The target is the universal stress protein UspA from Haloferacales, or possibly one domain of it, and the binder is a 112-residue nanobody.

Target sequence: MAYDRIVVATEGSPCANRGVERAIDLAAESGATVHAVYVVDQGIGRPGDWDIVVERQEAEGEDALDTVGDMGAEAGVEVEKHLRRGQPAEQIVGFTEGIDADLIVMGTCGRSGFDRFRHAGSTTERVLRRSSVPVLAVPPDEST

Starting nanobody: EVQLVESGGGLVQAGGSLRLSCVASGITLSTLQTAWYRQPPGNERDWVATIFKSNEIYADSVKGRFTVSRDNAKNTLYLQMNSLEPEDTATYYCWDFNSNIWGQGTLVTVSS

Predicted structure:
Amino acid sequence: MAYDRIVVATEGSPCANRGVERAIDLAAESGATVHAVYVVDQGIGRPGDWDIVVERQEAEGEDALDTVGDMGAEAGVEVEKHLRRGQPAEQIVGFTEGIDADLIVMGTCGRSGFDRFRHAGSTTERVLRRSSVPVLAVPPDEST
Amino acid sequence: EVQLVESGGGLVQAGGSLRLSCVASGITLSTLQTAWYRQPPGNERDWVATIFKSNEIYADSVKGRFTVSRDNAKNTLYLQMNSLEPEDTATYYCWDFNSNIWGQGTLVTVSS
Repeated sequence: MAYDRIVVATEGSPCANRGVERAIDLAAESGATVHAVYVVDQGIGRPGDWDIVVERQEAEGEDALDTVGDMGAEAGVEVEKHLRRGQPAEQIVGFTEGIDADLIVMGTCGRSGFDRFRHAGSTTERVLRRSSVPVLAVPPDEST
Repeated sequence: EVQLVESGGGLVQAGGSLRLSCVASGITLSTLQTAWYRQPPGNERDWVATIFKSNEIYADSVKGRFTVSRDNAKNTLYLQMNSLEPEDTATYYCWDFNSNIWGQGTLVTVSS
């Protein structure tokens, strides 16, 4: 099956890159456009520090999306970047439906994940349960 | 103890077929997602096929030749491999999303 639009979610995890690599490989094979989505999770941060937390999260999201764009350019794959705010699973699924994407690709953090504010299986599991579009969950790199 | 155990590998001539099995014990295989990966000699582990609920997703290199399936009653994931080519030579692993566990692998060798 040829893909036209592939969504890759970067949930703010450093180990999301396996999902990005897979999405770009699939897009290169099929000629699809990759839609990279980063969700600023509004459940993070405390009242009173919101402006600083939002600026840091947005900067982090822009850097992550730029990395995906660079990877796409290197592979000859068109990447569109999307910064969203809200609950990650809801935003990923809602965005996917809004553009009629063909596939969602998500990397998962494995045993070596470092983000203590994140439950890699939790967001990915929610997307898997809610999505009407196929979802490819990509395990973490099994390095040497 | 939670385990995934692959079987069905072996030596086969090009053009032949094999059916791999992955039996889970200590857990029930996830109905959300389970997958096959392979590691060719001297290379990194690479994705082969995924079953997501009732949908099947394949790497382009195996599409049309391989079929992934799941038997929930037997707690088993299958990979039917047809029209095998020498480049399909690899150790094949199954992966379960919920448990985040890999099997130990089963070797497939395809001779010309």

The site includes a helical stretch from target Thr124 to Arg130, a strand from Val135 to Val138, and neighboring loops. Numbering runs sequentially along each chain, without an antibody scheme. All structures and effects here are computational predictions, judged at the interface and not measured. Each design is compared with the baseline, the best so far. Mutations are always in the nanobody, and the residues they contact belong to the target.

What does Phe97→His do? This CDR3 phenylalanine rests against target Thr108, Thr124, Glu125, Leu128 and Ala137.

Result: The calculation strongly disfavors it and finds no reliable placement for the nanobody. Histidine is smaller and more polar, so it probably suits the nonpolar surface around Leu128 less well.

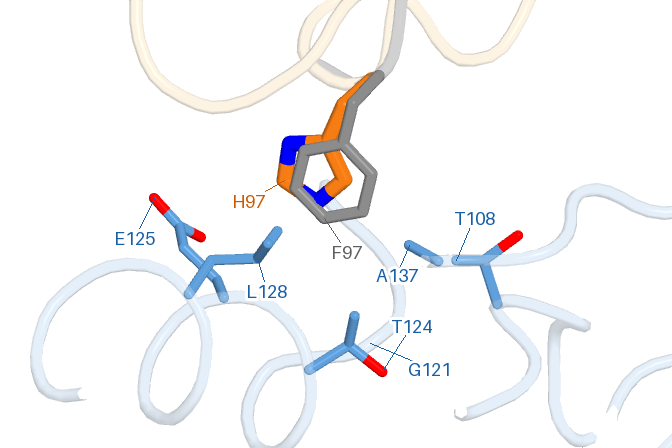
Phe97→His near target Thr108, Thr124, Glu125, Leu128 and Ala137, with the old side chain gray, the new one orange and target residues blue, as in all close-ups. Each close-up shows one of several predicted models, with close polar atoms joined by dashes; the discussion ignores those that don't recur across predictions.

How does Phe52→Met + Ile57→Val fare in CDR2? Phe52 lies against Leu128, Pro134 and Val135, while Ile57 only grazes Tyr3, Leu103 and the stretch from Pro134 to Leu136.

Result: The pair is strongly disfavored, and the binding mode becomes uncertain. Losing a flat ring and shortening its neighbor may leave this hydrophobic patch poorly covered, though the effects cannot be separated.

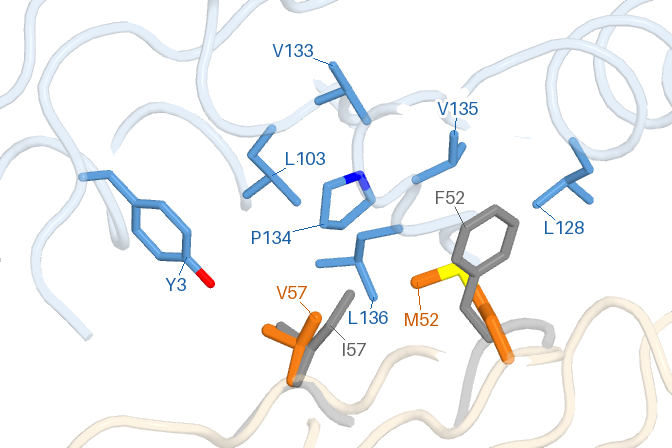
Phe52→Met + Ile57→Val overlaid on the baseline pose, near target Leu103, Leu128, Pro134 and Leu136.

What about Gln33→Phe in CDR1? The glutamine touches Ala137 and hydrogen-bonds to the backbone of Val135 and Ala137.

Result: Phenylalanine is heavily disfavored, with no dependable model of the complex. A rigid ring is probably too bulky this close to the target's strand.

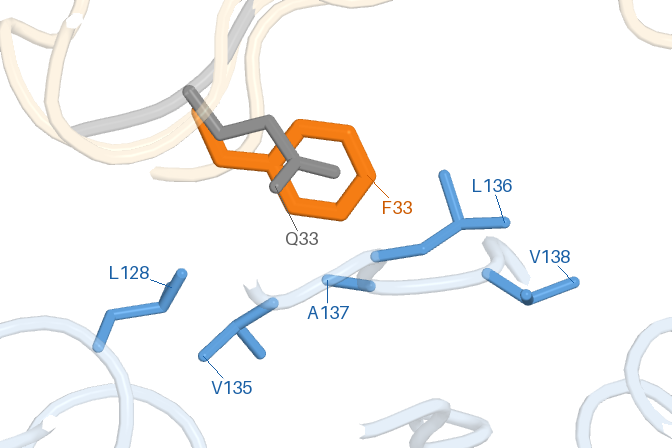
Gln33→Phe overlaid on the baseline pose, near target Leu128, Val135 and Ala137.

Now consider Phe52→Tyr + Ile57→Val + Asn100→Gly. Phe52 covers Leu128, Pro134 and Val135, Ile57 skims the strand, and Asn100 in CDR3 brushes Cys109, Gly110, Arg111 and Pro140. Which way does it go?

Result: The calculation strongly disfavors the combination and cannot settle on an orientation. Tyrosine's hydroxyl may be awkward to bury here, but either other mutation could contribute.

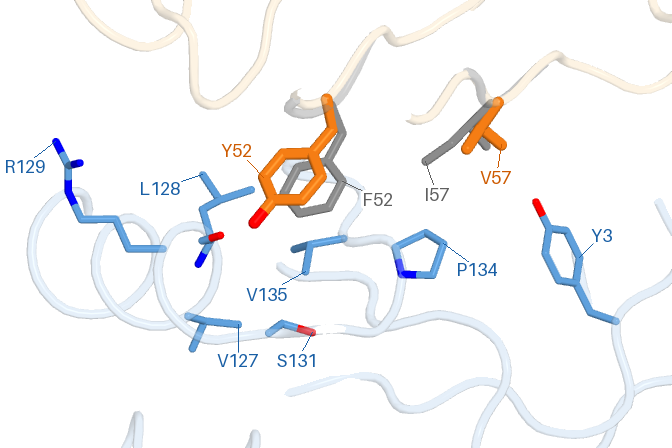
Phe52→Tyr + Ile57→Val overlaid on the baseline pose, near target Leu128, Ser131, Pro134 and Val135.

What happens when Gln33→Glu + Asn55→Arg introduces charges? Gln33 bonds to the strand's backbone, and Asn55 in CDR2 has only glancing contact with Pro134.

Result: This design is strongly disfavored and has no trustworthy docking. Glutamate may place an unpaired negative charge beside backbone carbonyls, although the arginine's share is unknown.

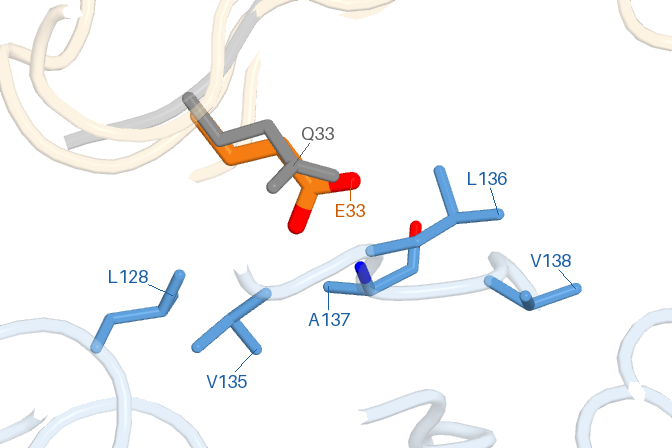
Gln33→Glu overlaid on the baseline pose, near target Val135, Leu136 and Ala137.

Where does Gln33→Tyr + Phe52→Leu + Asn100→Arg lead? Gln33 meets Val135 and Ala137, Phe52 meets Leu128, Pro134 and Val135, and Asn100 lies at the edge of the Arg111 loop.

Result: It is heavily disfavored, and the nanobody's position is unresolved. Crowding at 33, a lost ring at 52 and repulsion from target Arg111 are all plausible causes.

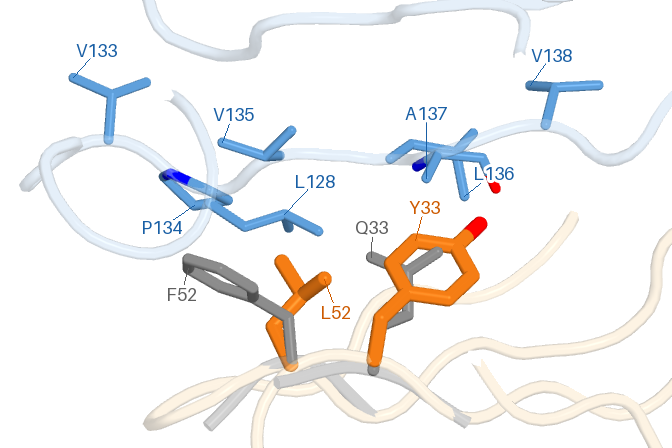
Gln33→Tyr + Phe52→Leu overlaid on the baseline pose, near target Leu128, Pro134, Val135 and Ala137.

How does Phe52→Trp perform alone? The phenylalanine spans Leu128 on the helix and Pro134 and Val135 toward the strand.

Result: The calculation favors tryptophan, and this becomes the baseline. Trp52 keeps Pro134 and Val135, reaches Ser131 and Val133, and hydrogen-bonds to the backbone of Leu128. Nanobody Gln33 also gains contact with Leu128. The indole likely helps by pairing a broader surface with an NH donor for a carbonyl near the helix's end.

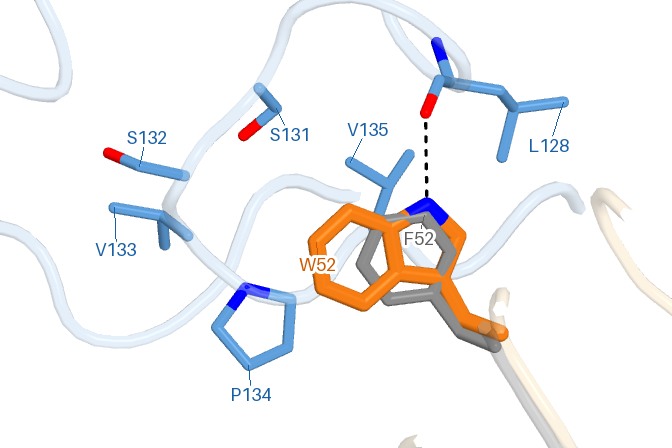
Phe52→Trp near target Leu128, Ser131, Val133, Pro134 and Val135.

With Trp52 in place, what follows from Phe97→Arg? The ring sits among Thr108, Thr124, Glu125, Leu128 and Ala137.

Result: Arginine is strongly disfavored, and no convincing complex emerges. A possible salt bridge to Glu125 apparently cannot make up for replacing a compact nonpolar ring with a flexible, charged chain.

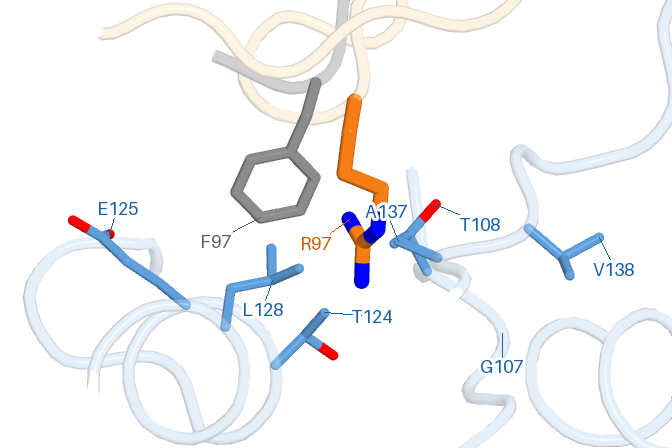
Phe97→Arg overlaid on the baseline pose, near target Thr108, Thr124, Glu125 and Leu128.

What of Trp52→Phe + Ser54→Asp + Asn98→Leu? Trp52 bonds to Leu128 and covers the turn beyond it, whereas Ser54 in CDR2 and Asn98 in CDR3 make no lasting contact.

Result: The calculation strongly disfavors them and leaves the docking in doubt. Phenylalanine gives up the indole's hydrogen bond, but it allowed a defined complex at the start, so the other mutations may matter too.

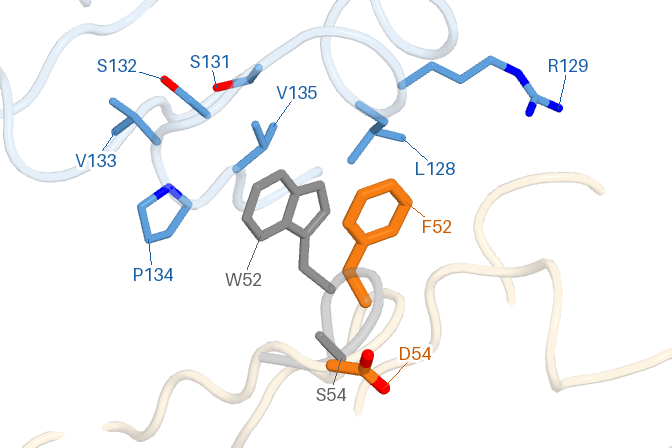
Trp52→Phe + Ser54→Asp overlaid on the baseline pose, near target Leu128, Arg129, Ser131 and Pro134.

How does Trp52→Tyr compare? Tryptophan donates to the Leu128 backbone and touches Ser131, Val133, Pro134 and Val135.

Result: Tyrosine is heavily disfavored, without a reliable binding mode. It is also an aromatic donor, but its hydroxyl sits at the tip of a narrower ring and probably cannot reproduce the indole's geometry.

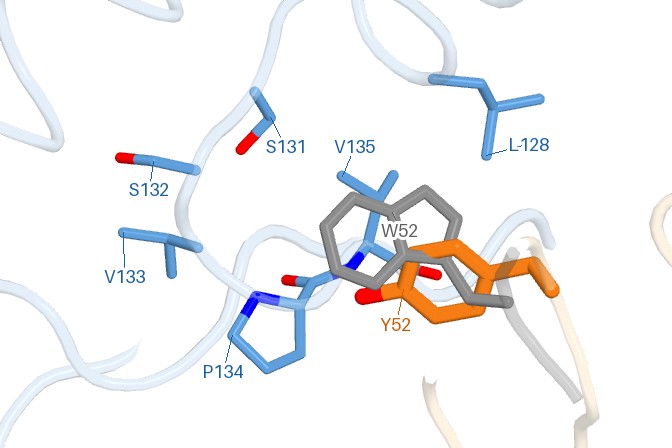
Trp52→Tyr overlaid on the baseline pose, near target Leu128, Ser131, Val133 and Pro134.

What comes of Leu32→Lys + Asn100→Asp? Leu32 in CDR1 leans against Leu128 and Arg129, and Asn100 lightly contacts Gly110 and Pro140.

Result: The pair is strongly disfavored, and the model cannot place it with confidence. Lysine may exchange useful hydrophobic contact for repulsion from Arg129, though it is not tested alone.

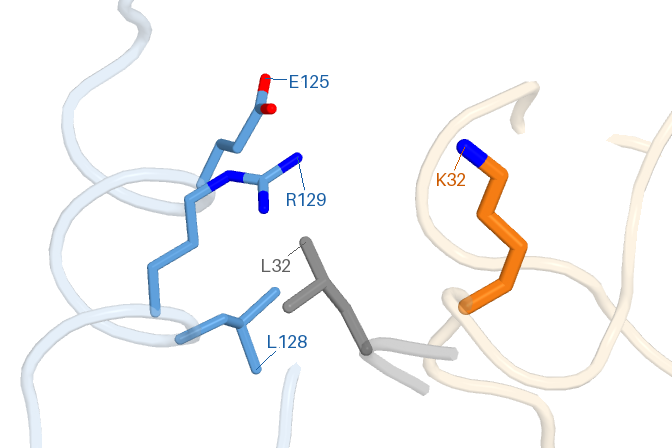
Leu32→Lys overlaid on the baseline pose, near target Glu125, Leu128 and Arg129.

And Lys53→Arg + Asn98→Asp + Asn100→Asp? Lys53 in CDR2 touches Arg129 and bonds to the backbone of Leu128, Arg129 and Ser131. Asn98 has no consistent partner, and Asn100 skims Gly110 and Pro140.

Result: This design is favored by the calculation, and all three mutations enter the baseline. Arg53 keeps the backbone bonds, while the backbone of Asp98 now bonds to Arg111. Asp100 settles against Gly110 and Arg111 and bonds to the latter's backbone. Packing of residue 53 against Arg129, and of framework Arg45 against Glu142, is lost.

Arginine plausibly suits the carbonyls at the helix's end, and the acids may complement the basic loop, but none earns individual credit. Asp100's presence here also points to Lys32 as the likelier problem in the previous design.

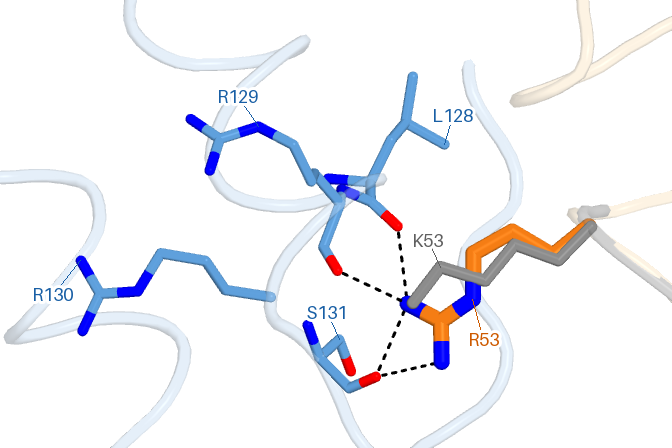
Lys53→Arg near target Leu128, Arg129, Arg130 and Ser131.

What do the larger rings of Ile57→Phe + Phe97→Trp + Asp98→Tyr bring? Ile57 contacts Pro134, Phe97 contacts Thr124, Glu125, Leu128 and Ala137, and Asp98 bonds to Arg111.

Result: The calculation strongly disfavors the trio. Phe57 adds Leu103, Val135 and Leu136, and Trp97 adds Thr108, but Tyr98 loses the Arg111 bond and only grazes Glu125 and Arg129. Nanobody Asp46 loses its salt bridge to Arg22, Leu32 leaves Glu125, and Asp100 leaves Gly110. The added bulk may buy local contact at the expense of overall fit.

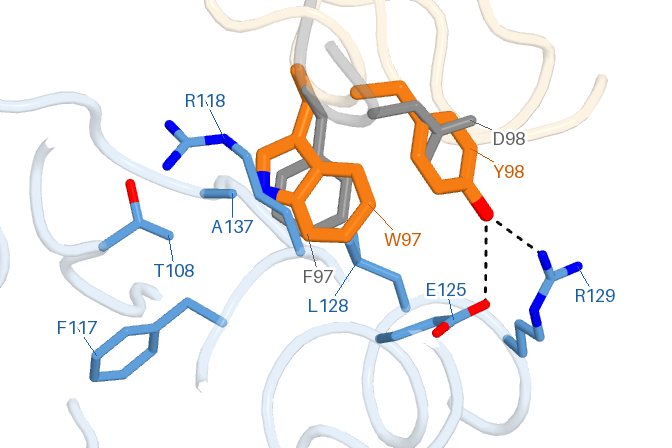
Phe97→Trp + Asp98→Tyr near target Thr108, Glu125, Leu128 and Arg129.

How about Trp52→Phe + Arg53→Gly + Asp100→Asn? Trp52 and Arg53 both bond to the backbone at the helix's end, and Asp100 engages Gly110 and Arg111.

Result: These mutations are heavily disfavored. Phe52 touches Leu103, Pro134 and Val135 but makes no hydrogen bond, Gly53 has no stable contact, and Asn100 retains only Gly110. The links from Asp46 to Arg22 and from Asp98 to Arg111 also vanish. Losing so much polar anchoring likely explains the decline.

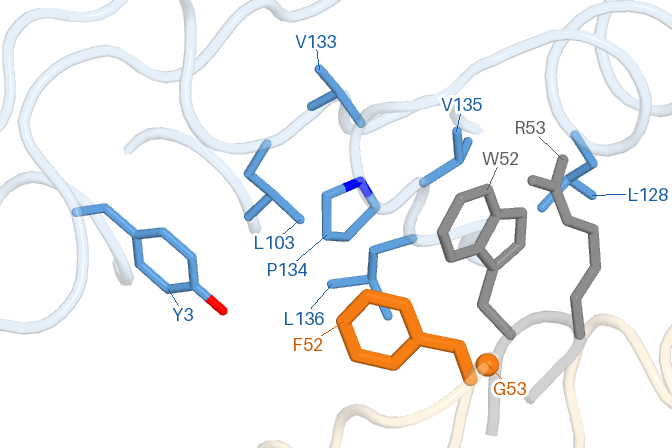
Trp52→Phe + Arg53→Gly near target Leu103, Leu128, Pro134 and Val135.

What is the effect of Gln33→Ser + Ile57→Leu? Gln33 touches Leu128 and Ala137 and bonds to the strand's backbone, while Ile57 rests on Pro134.

Result: The calculation favors the pair, which joins the baseline. Ser33 keeps only Leu128, Leu57 reaches both Pro134 and Leu136, and nanobody Phe97 trades Ala137 for Thr108. Glutamine's hydrogen bonds are therefore dispensable in this setting, suggesting that bulk or charge hurt the earlier replacements at 33. Serine may ease crowding while leucine fits the strand better, but neither is isolated.

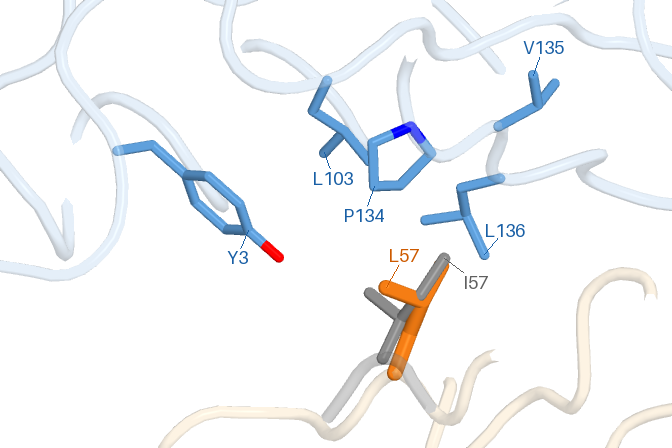
Ile57→Leu near target Leu103, Pro134, Val135 and Leu136.

What happens with Arg53→Gly + Asp100→Gly? Arg53 bonds to the backbone of Leu128, Arg129 and Ser131, and Asp100 now touches just Gly110.

Result: The design is strongly disfavored. Neither glycine holds a contact, the nanobody shifts, and Leu57 leaves Leu136. Removing these side chains probably frees both loops from their moorings.

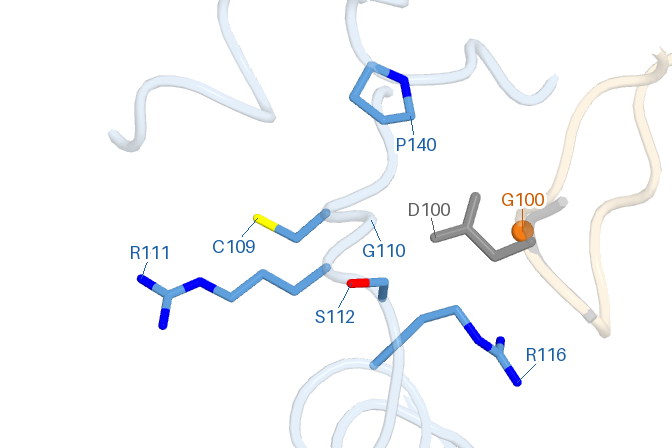
Asp100→Gly near target Cys109, Gly110, Arg111 and Pro140.

How does Phe97→Arg behave in this baseline? The ring now contacts Thr108, Thr124, Glu125 and Leu128.

Result: Once again the calculation strongly disfavors it and yields no dependable arrangement. The same outcome in two backgrounds suggests that this spot wants a nonpolar occupant.

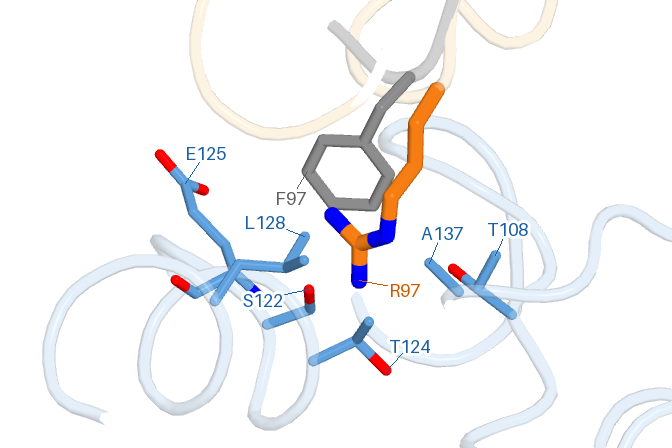
Phe97→Arg overlaid on the baseline pose, near target Thr108, Thr124, Glu125 and Leu128.

What does Trp52→Ile do? The indole bonds to Leu128 and lies across Ser131, Val133, Pro134 and Val135.

Result: Isoleucine is heavily disfavored. It touches only Val135, while Arg53 loses its bond to Arg129 and Asp100 leaves Gly110. Hydrophobicity alone seems insufficient without tryptophan's breadth and donor group.

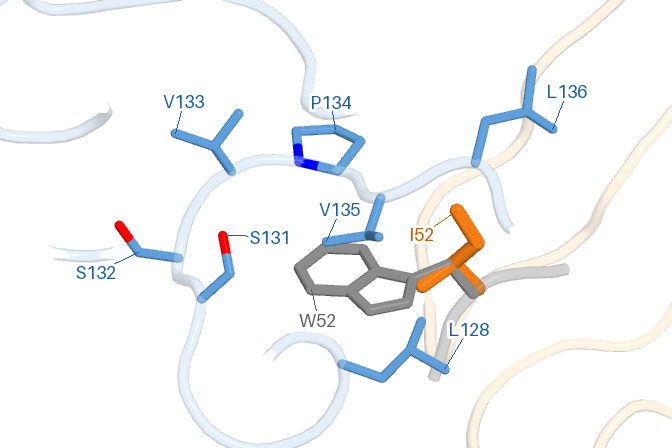
Trp52→Ile near target Leu128, Ser131, Val133, Pro134 and Val135.

The best design overall carries Gln33→Ser + Phe52→Trp + Lys53→Arg + Ile57→Leu + Asn98→Asp + Asn100→Asp. The calculation favors it over the start by a wide margin and predicts its interface with confidence.

Final nanobody: EVQLVESGGGLVQAGGSLRLSCVASGITLSTLSTAWYRQPPGNERDWVATIWRSNELYADSVKGRFTVSRDNAKNTLYLQMNSLEPEDTATYYCWDFDSDIWGQGTLVTVSS

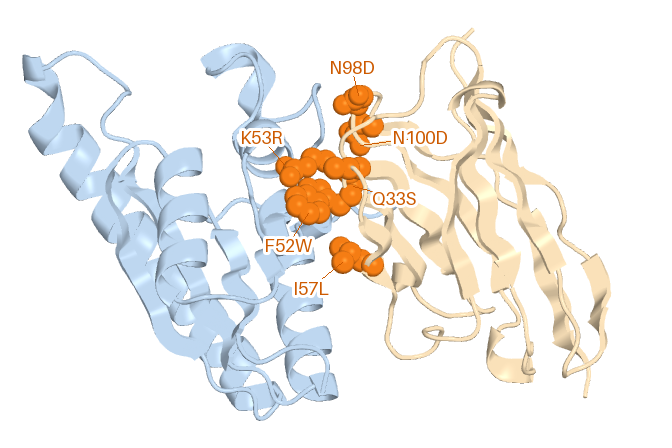
The final complex, with the target pale blue, the nanobody pale orange and side chains that differ from the start as orange spheres.

So what does this target want? The predictions favor nonpolar cover around target Leu128 and the neighboring strand, supplied by nanobody Leu32, Trp52, Leu57 and Phe97, with room for a small serine at 33. They favor hydrogen-bond donors facing the backbone at the helix's end, namely tryptophan at 52 and arginine at 53. Aspartates at 98 and 100 appear to suit the Gly110 and Arg111 loop, though that evidence comes from combined mutations.

Unmutated residues complete the modelled interface: Trp47 and Thr50 meet target Leu136, Tyr37, Trp95 and Trp102 surround Pro139, and Asp46 pairs with Arg22.

The predictions argue against smaller side chains at 52, histidine or arginine at 97, and aromatic bulk at 33. Less certainly, they also discourage lysine at 32, glutamate at 33, glycine at 53, and enlarging 57, 97 and 98 together.